The starting design is a 123-residue nanobody (VHH) directed at a bacterial dinitrogenase iron-molybdenum cofactor biosynthesis domain-containing protein.

Target sequence: MNIAISAAGPTLDSPVFDEFRRTPFLLIVNVDTMECTSIPHAAHEGSDTALADTVLEHRCEALITGKIGEEAFKILADDHVTRYVGSGLTAGMALEAMEARSLKLIRNPDGSDECNENHHEVEELQVCSGHTH

Starting design: EVQLLESGGGEVQPGGSLRLSCAASGFTLSSYVMSWYRQAPGKQREWVSTIDPEGITFYAESVKGRFTISRDNAKNTLYLQMSSLRAEDTAVYYCARGTRNYILSPNSPSAVWGQGTLVTVKP

Predicted structure:
């Protein structure tokens, strides 16, 4: 099972990065083996869809990040990649918190914590979209 | 075989400069993600800087603006130009080869490391 993490550096000791589109590294962690590989990323575009495609290409089940743009959010949500808030933690601490079910979900693409208010609301229920466990 | 050999370390005063070199053999350096790490006594190895095959560079926040990673493809050599050196930069500096696309973690058995070169910034 692979987990993607936005990070300021290439190791699990690195802080989670505050903006997905500008992350200098995307960590790919296999939680069964704890192998970590890091993909350096040059933030020169206004779009983060290539990063989202990379998360999908590595068959990640979740992404731990800070803020995420609407396009990348939609791509990941449509393909059932769960998004977690990891800001303020190192990548390794964020992984542990996700395993302990203590990370907050990213419910809206603009960083809002509001439930069931966004344009991607296809499920109709009173619950927030993007919940997966 | 595949080898990395660092050089250029030494003693320097605060505010001084050094250039580290890492000579690569057994592979084409420009085809790989290449990094510098450092290890202070009693601490874990800390990432410093990375250059990817396209020549795009990345820096740890603690060294940004003071250190410059570069390479000379004709000499198959990686460089770290260090300036405005501080006591906290005292460490053994290592170069490391990742994959063609990825940085490998410091404890990966697939990562290739040099033996290191000591940089001492005197008080």
């Amino acid at each position: 099972m692979n987990i993607a993490i936005s990070a300021a550096g290439p190791t699990l000791d690195s802080p989670v990065f505050d903006e997905f589109r500008r992350t200098p590294f995307l960590l790919i962690v296999n939680v069964d083996t704890m192998e970590c590989t890091s993909i350096p990323h040059a933030a020169h575009e206004g779009s983060d869809t290539a990063l989202a495609d990379t998360v999908l290409e590595h068959r990640c089940e979740a992404l731990i990040t800070g803020k995420i743009g609407e396009e990348a959010f939609k791509i990941l949500a449509d393909d059932h990649v769960t998004r977690y808030v990891g800001s303020g933690l190192t990548a390794g601490m964020a992984l542990e918190a996700m395993e302990a079910r203590s990370l907050k979900l990213i419910r809206n693409p603009d960083g809002s914590d509001e439930c069931n208010e966004n344009h991607h609301e296809v499920e109709e229920l009173q619950v927030c979209s993007g919940h997966t466990h | 075989e595949v080898q990395l050999l660092e050089s250029g370390g030494g003693e320097v005063q605060p505010g001084g400069s050094l250039r580290l070199s890492c000579a690569a053999s057994g592979f084409t350096l420009s085809s790989y993600v290449m990094s510098w790490y450092r290890q202070a006594p009693g601490k874990q190895r800390e990432w410093v800087s990375t250059i990817d095959p396209e020549g795009i560079t990345f820096y740890a926040e603690s060294v940004k603006g003071r250190f410059t990673i570069s390479r000379d493809n004709a000499k198959n050599t990686l460089y770290l130009q260090m300036s405005s050196l501080r006591a906290e930069d005292t460490a053994v500096y290592y170069c490391a080869r990742g994959t063609r696309n990825y940085i490998l973690s410091p404890n990966s058995p697939s990562a290739v490391w040099g033996q290191g070169t000591l940089v001492t910034v005197k008080p």

Residues are numbered sequentially along each chain, not by an antibody scheme. All structures and the effects of all substitutions are computed predictions rather than measurements.

The binder's CDR3 lies along a target strand, where Ile103 makes a backbone hydrogen bond with target Ser38 and rests against target Pro10 and Phe25. Beside it, Tyr102 reaches target Ile39 and His58. In CDR2, Phe58 covers target Phe25, Pro40 and His41, and Ile56 meets target Ala42. Framework Trp47 sits against target Gly9, Pro10 and Phe25.

## Variant 1: Y102S

Y102S removes the CDR3 ring that lies against target Ile39 and hydrogen-bonds to target His58. For this substitution, predicted binding to the target is much higher, and the variant becomes the working design.

Ser102 only grazes target residues Thr37 to Pro40, and binder Trp47 loses contact with target Gly9. The contacts do not explain the gain, though a smaller residue may let CDR3 settle more easily along the strand.

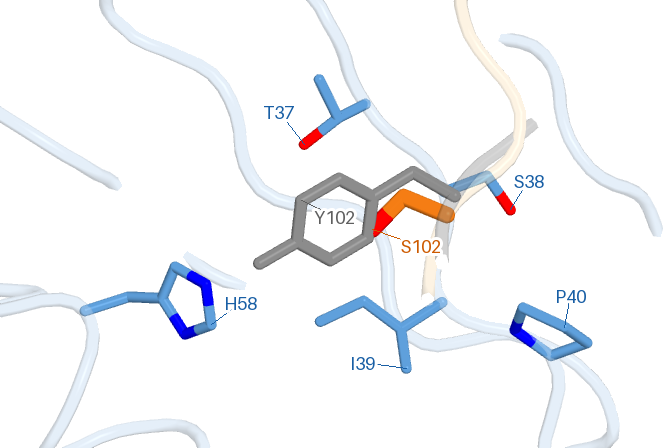
Y102S near target Thr37 to Pro40 and His58, with the old side chain gray, the new one orange and target residues blue. These views use one predicted model apiece and draw its polar contacts as dashes; the text follows the consensus of the predictions, so the two can differ.

## Variant 2: I103T

I103T puts a hydroxyl where CDR3 meets target Pro10 and Phe25 and pairs with the backbone of Ser38. The modelled interface after this change is plausibly far less stable, so Ile103 stays.

The variant cannot be placed reliably on the target. Threonine keeps isoleucine's branching, but its polar group probably suits this nonpolar patch poorly.

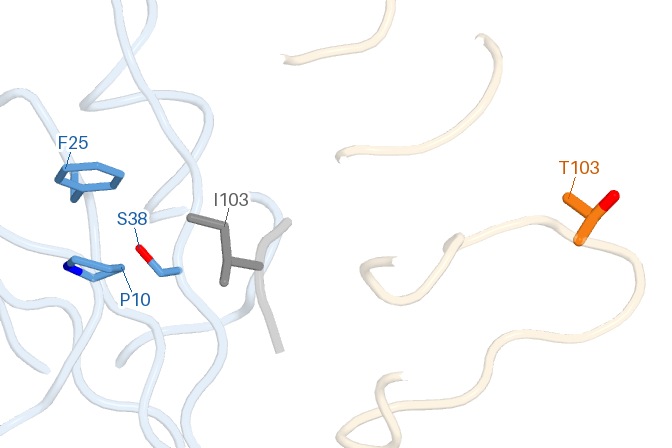
I103T laid onto the earlier design's pose, with target Pro10, Phe25 and Ser38.

## Variant 3: N101Y

N101Y enlarges a CDR3 residue that just brushes target Ser38, Ile39 and Pro40. In the prediction, the variant behaves as a compromised binder and is set aside.

Tyr101 makes only faint contact with target Ile39 and Pro40. The ring seems to add bulk without finding a surface to cover.

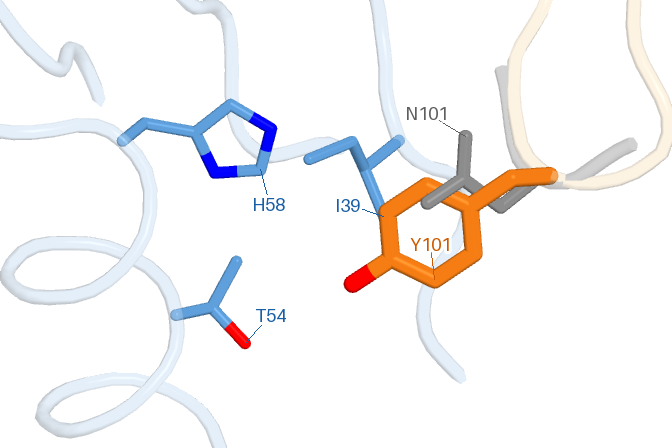
N101Y with target Ile39, Thr54 and His58.

## Variant 4: S102G

S102G removes the small CDR3 side chain that skims target Thr37 to Pro40. The computed consequence for complex formation is a loss, and Ser102 is retained.

Glycine keeps the same light contacts, so these offer no explanation. Serine may be a useful compromise, less bulky than tyrosine but less flexible than glycine.

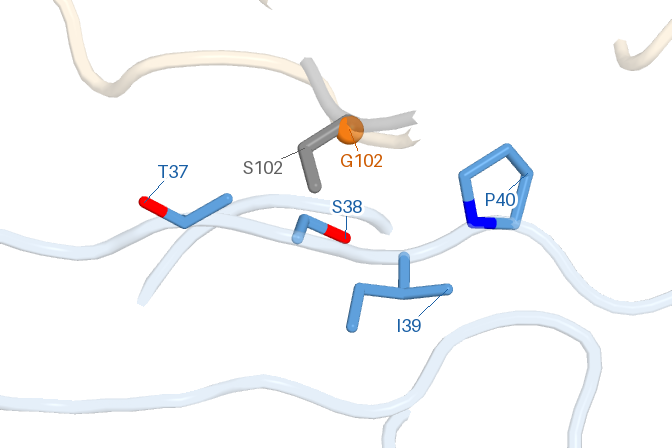
S102G with target Thr37, Ser38, Ile39 and Pro40.

## Variant 5: F58Q

F58Q puts a flexible amide in place of the CDR2 ring covering target Phe25, Pro40 and His41. Checked in silico, it looks like a large downgrade and is not kept.

Gln58 still touches target Phe25 and forms hydrogen bonds to the backbone of Pro24 and His41. These apparently cannot replace a broad nonpolar face, perhaps because polar groups must give up bonds to water to make them.

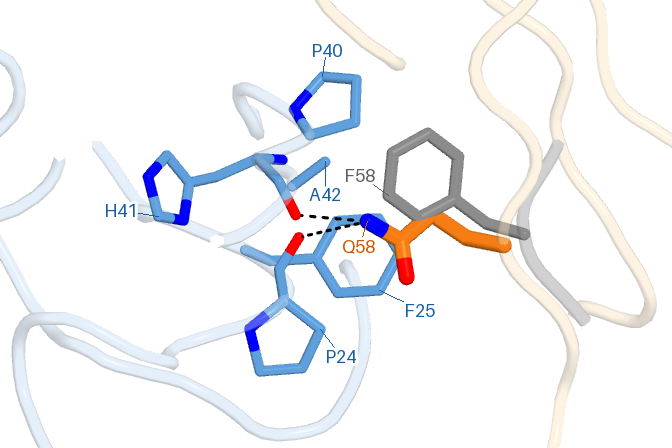
F58Q with target Pro24, Phe25, Pro40, His41 and Ala42.

## Variant 6: F58D

F58D places a short acidic side chain where the same ring meets target Phe25, Pro40 and His41. As long as it is included, the binder is expected to fall far short of the working design.

Asp58 contacts target Phe25 and hydrogen-bonds to His41. Binder Asp52 also bonds to that histidine, while binder Ile56 moves onto it from target Ala42. Position 58 no longer covers target Pro40, and the charge is probably costly to bury.

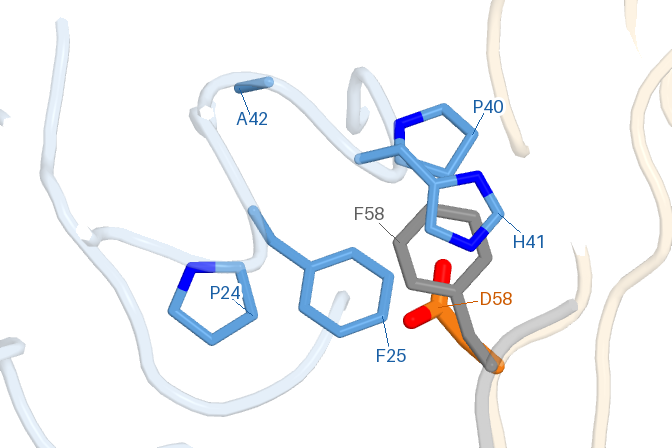
F58D with target Pro24, Phe25, Pro40, His41 and Ala42.

## Variant 7: F58V

F58V keeps the residue facing target Phe25, Pro40 and His41 nonpolar but makes it much smaller. Predicted binding to the target is far lower, and the working design is unchanged.

No dependable bound arrangement emerges. Hydrophobic character alone seems insufficient, since valine is probably too short to span those three target residues.

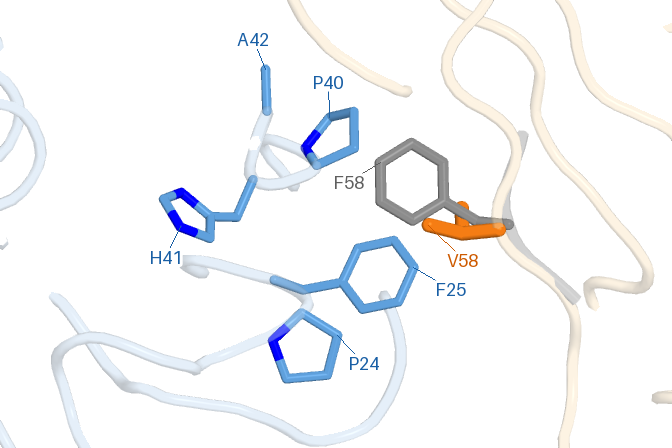
F58V with target Pro24, Phe25, Pro40, His41 and Ala42.

## Variant 8: F58L

F58L replaces the ring against target Phe25, Pro40 and His41 with an aliphatic side chain nearer its size. The predicted interface is plausibly much less stable, so Phe58 remains.

Here too the binder's placement is uncertain, leaving no contacts to interpret. The result suggests that the ring's flat shape and reach both matter.

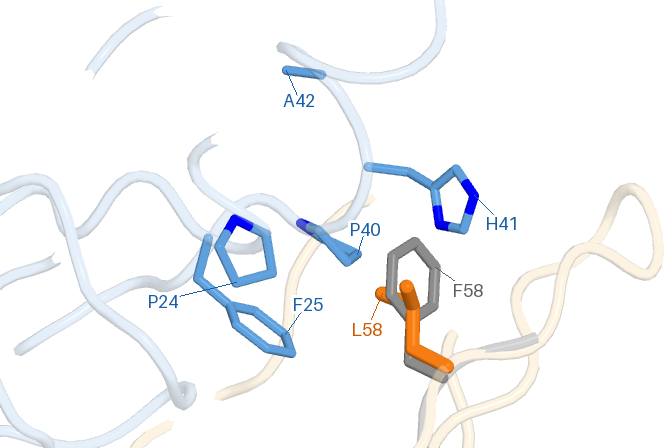
F58L with target Pro24, Phe25, Pro40, His41 and Ala42.

## Variant 9: I103V

I103V trims one carbon from the CDR3 residue that rests on target Pro10 and Phe25 and pairs with Ser38. The modelled variant behaves as an improved binder, and the working design becomes Y102S/I103V.

Val103 gives up target Phe25 but keeps Pro10 and the backbone bond to Ser38. Binder Trp47 regains target Gly9, and binder Phe58 adds target Pro24. A shorter side chain that remains nonpolar, unlike threonine, may let these neighbours sit closer.

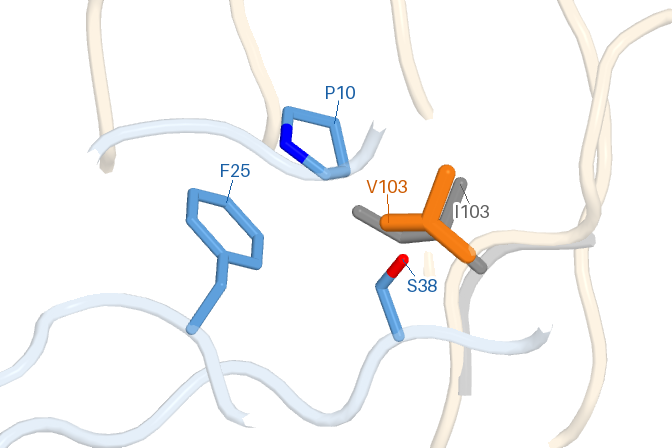
I103V with target Pro10, Phe25 and Ser38.

## Variant 10: F58L alongside Val103

F58L now enters a design in which Phe58 touches target Pro24, Phe25, Pro40 and His41. Its predicted consequence for complex formation is a loss, and phenylalanine stays.

Leu58 holds the first three contacts but misses target His41. Binder Thr50 picks up target Phe25, while binder Ser105 loses a backbone hydrogen bond with target Cys36. The binder may be shifting around the smaller residue at the expense of CDR3 pairing.

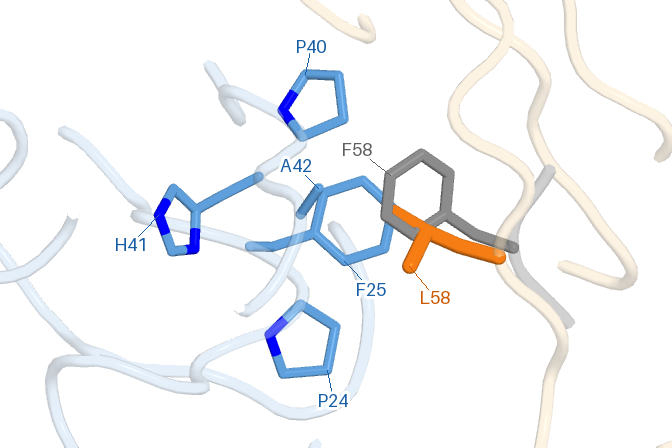
F58L with target Pro24, Phe25, Pro40, His41 and Ala42.

## Variant 11: V33L

V33L lengthens a CDR1 side chain that sits against target Pro40. By computation it looks like a major downgrade, and Val33 is kept.

Leu33 still meets target Pro40, but the backbone bond between binder Ser105 and target Cys36 disappears. The added length may act as a wedge that disturbs the fit farther along the strand.

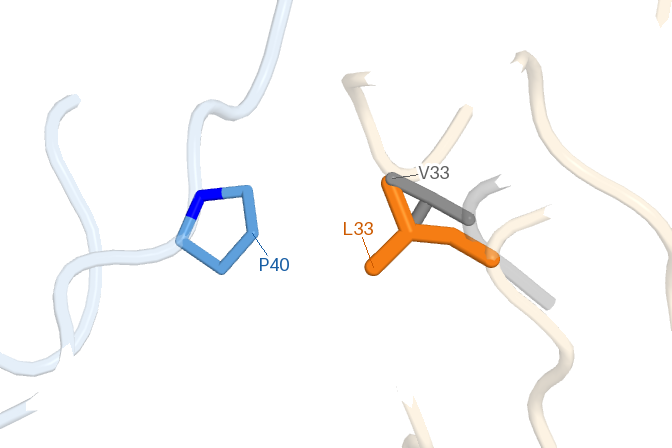
V33L with target Pro40.

## Variant 12: D52T

D52T replaces a CDR2 aspartate that scarcely reaches target Pro40. With it included, the binder is expected to outbind the working design, which now becomes D52T/Y102S/I103V.

Thr52 rests directly against target Pro40. A neutral side chain bearing a methyl group is probably a better partner for the proline ring than a carboxylate.

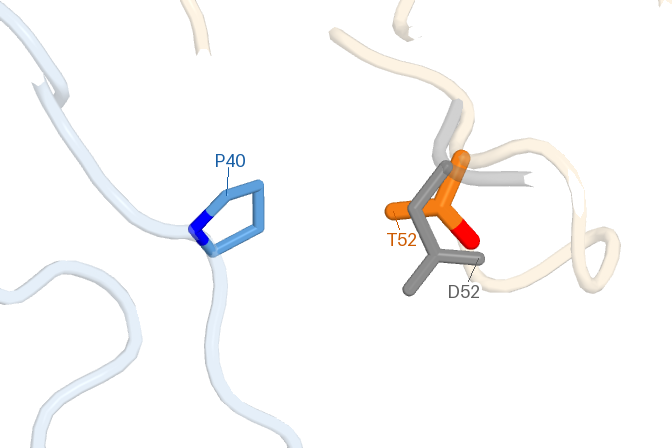
D52T with target Pro40.

## Variant 13: V103M

V103M puts a long, flexible side chain where CDR3 touches target Pro10 and pairs with Ser38. Computed binding to the target is much lower, so Val103 stays.

Met103 keeps the backbone bond and contacts target Pro10, Phe25 and Ser38, while binder Ser102 gains target Ile39. However, binder Trp47 loses target Gly9. Despite the added contacts, methionine may prop apart surfaces that valine allows to close.

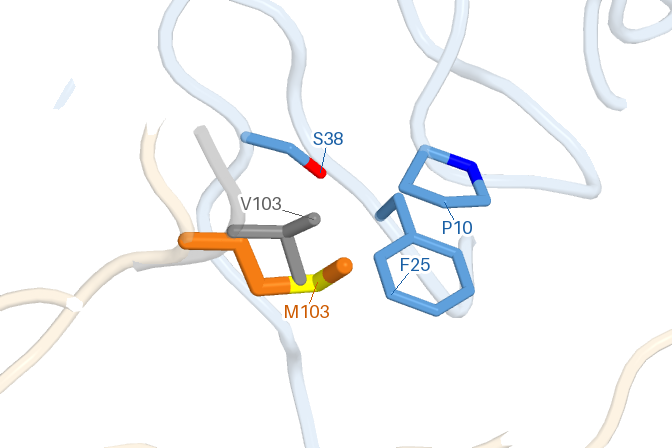
V103M with target Pro10, Phe25 and Ser38.

## Variant 14: S105L

S105L enlarges the CDR3 serine that lies against target Cys36 and shares a backbone hydrogen bond with it. The modelled interface is plausibly less stable, and the substitution is dropped.

Leu105 touches target Thr11 and Cys36, but the hydrogen bond is gone. Making room for leucine probably pulls the binder's backbone out of alignment.

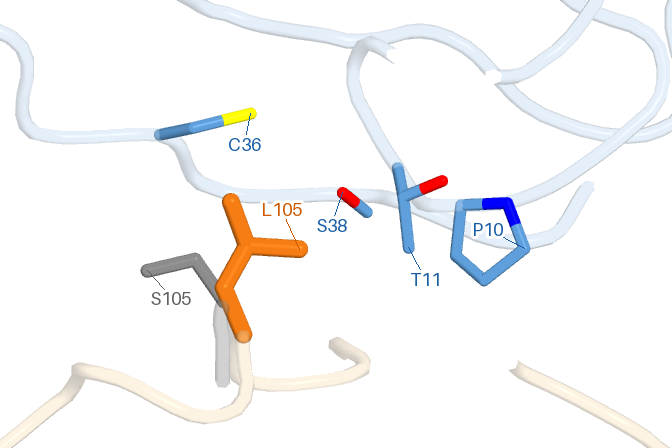
S105L with target Pro10, Thr11, Cys36 and Ser38.

## Variant 15: N101D

N101D adds a negative charge to the CDR3 position that lightly brushes target Ser38, Ile39 and Pro40. The variant is predicted to behave about the same as the working design, which keeps Asn101.

Asp101 has the same marginal contacts. This peripheral site appears to tolerate a charge of similar shape better than it does tyrosine's bulk.

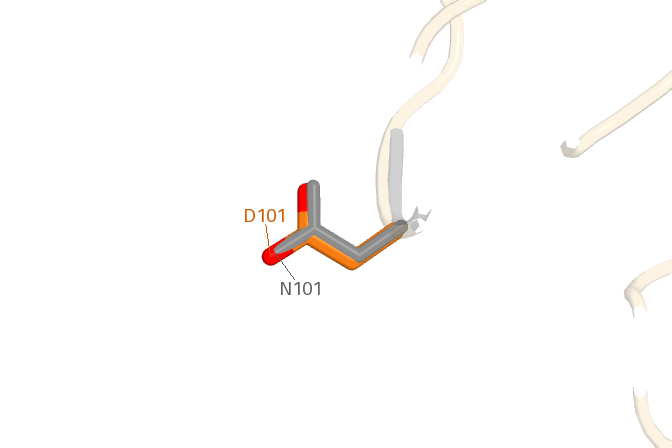
N101D, with no target residue close enough to be drawn.

## Variant 16: S105W

S105W installs the largest aromatic side chain where the binder's serine pairs with target Cys36. The expected consequence for complex formation is a loss, and Ser105 remains.

Trp105 still touches target Cys36 but lacks the backbone bond and gains no new partner. As with leucine, size seems to interfere with pairing.

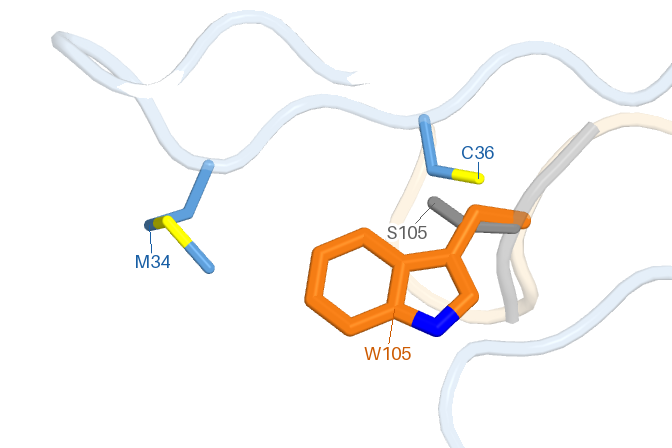
S105W with target Met34 and Cys36.

## Variant 17: S105Y

S105Y keeps a hydroxyl at the position paired with target Cys36, but carries it on a ring. Checked in silico, it looks like a downgrade and is not adopted.

Tyr105 contacts target Thr11 and Cys36 without the backbone bond. All three larger residues lose that bond, suggesting that serine's small size is what helps.

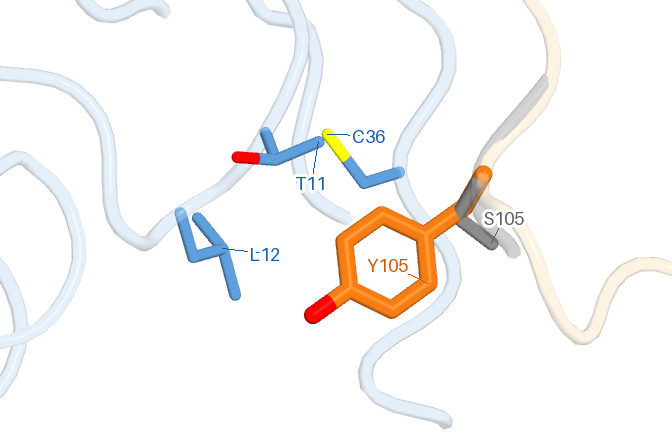
S105Y with target Thr11, Leu12 and Cys36.

## The resulting design and the target's preferences

The best design overall is D52T/Y102S/I103V, from variant 12. It is predicted to bind far better than the starting design, and its interface is modelled with confidence.

Final design: EVQLLESGGGEVQPGGSLRLSCAASGFTLSSYVMSWYRQAPGKQREWVSTITPEGITFYAESVKGRFTISRDNAKNTLYLQMSSLRAEDTAVYYCARGTRNSVLSPNSPSAVWGQGTLVTVKP

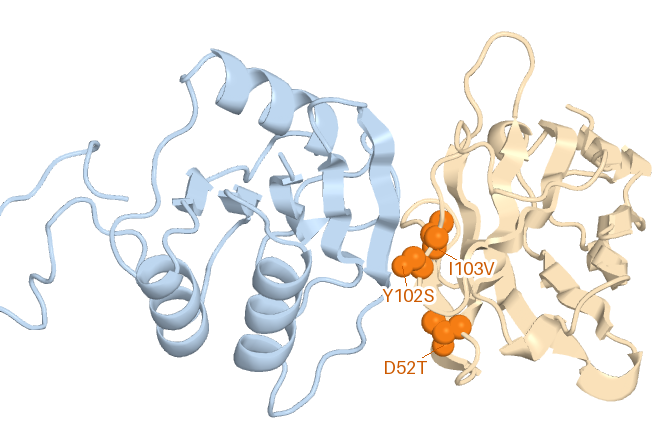
The whole final complex, with the target pale blue, the binder pale orange and the side chains that differ from the start as orange spheres.

The predictions favor a binder that pairs its CDR3 backbone with the target strand, Val103 to target Ser38 and Ser105 to target Cys36. Compact side chains suit this stretch. Position 103 does best with valine against target Pro10, ahead of isoleucine and well ahead of polar threonine or long methionine. Serine is preferred at 105, and at 102 it outranks both tyrosine and glycine. Position 101 accepts asparagine or aspartate.

Beside the strand, the predictions favor closely fitted, mostly nonpolar surfaces. Binder Phe58 spans target Pro24, Phe25, Pro40 and His41, and none of the polar or aliphatic replacements matches it. Target Pro40 is also served by short, branched, neutral side chains, the binder's Val33 and Thr52. Binder Trp47 and Ile56 complete the interface, although no variant tests them.

The changes to avoid on the binder are loss of the ring at 58, polarity at 103, aspartate at 52, glycine at 102, and added bulk at 33, 101, 102, 103 or 105. Extra contacts do not improve predicted binding here when they come at the cost of the aromatic fit or the backbone pairing.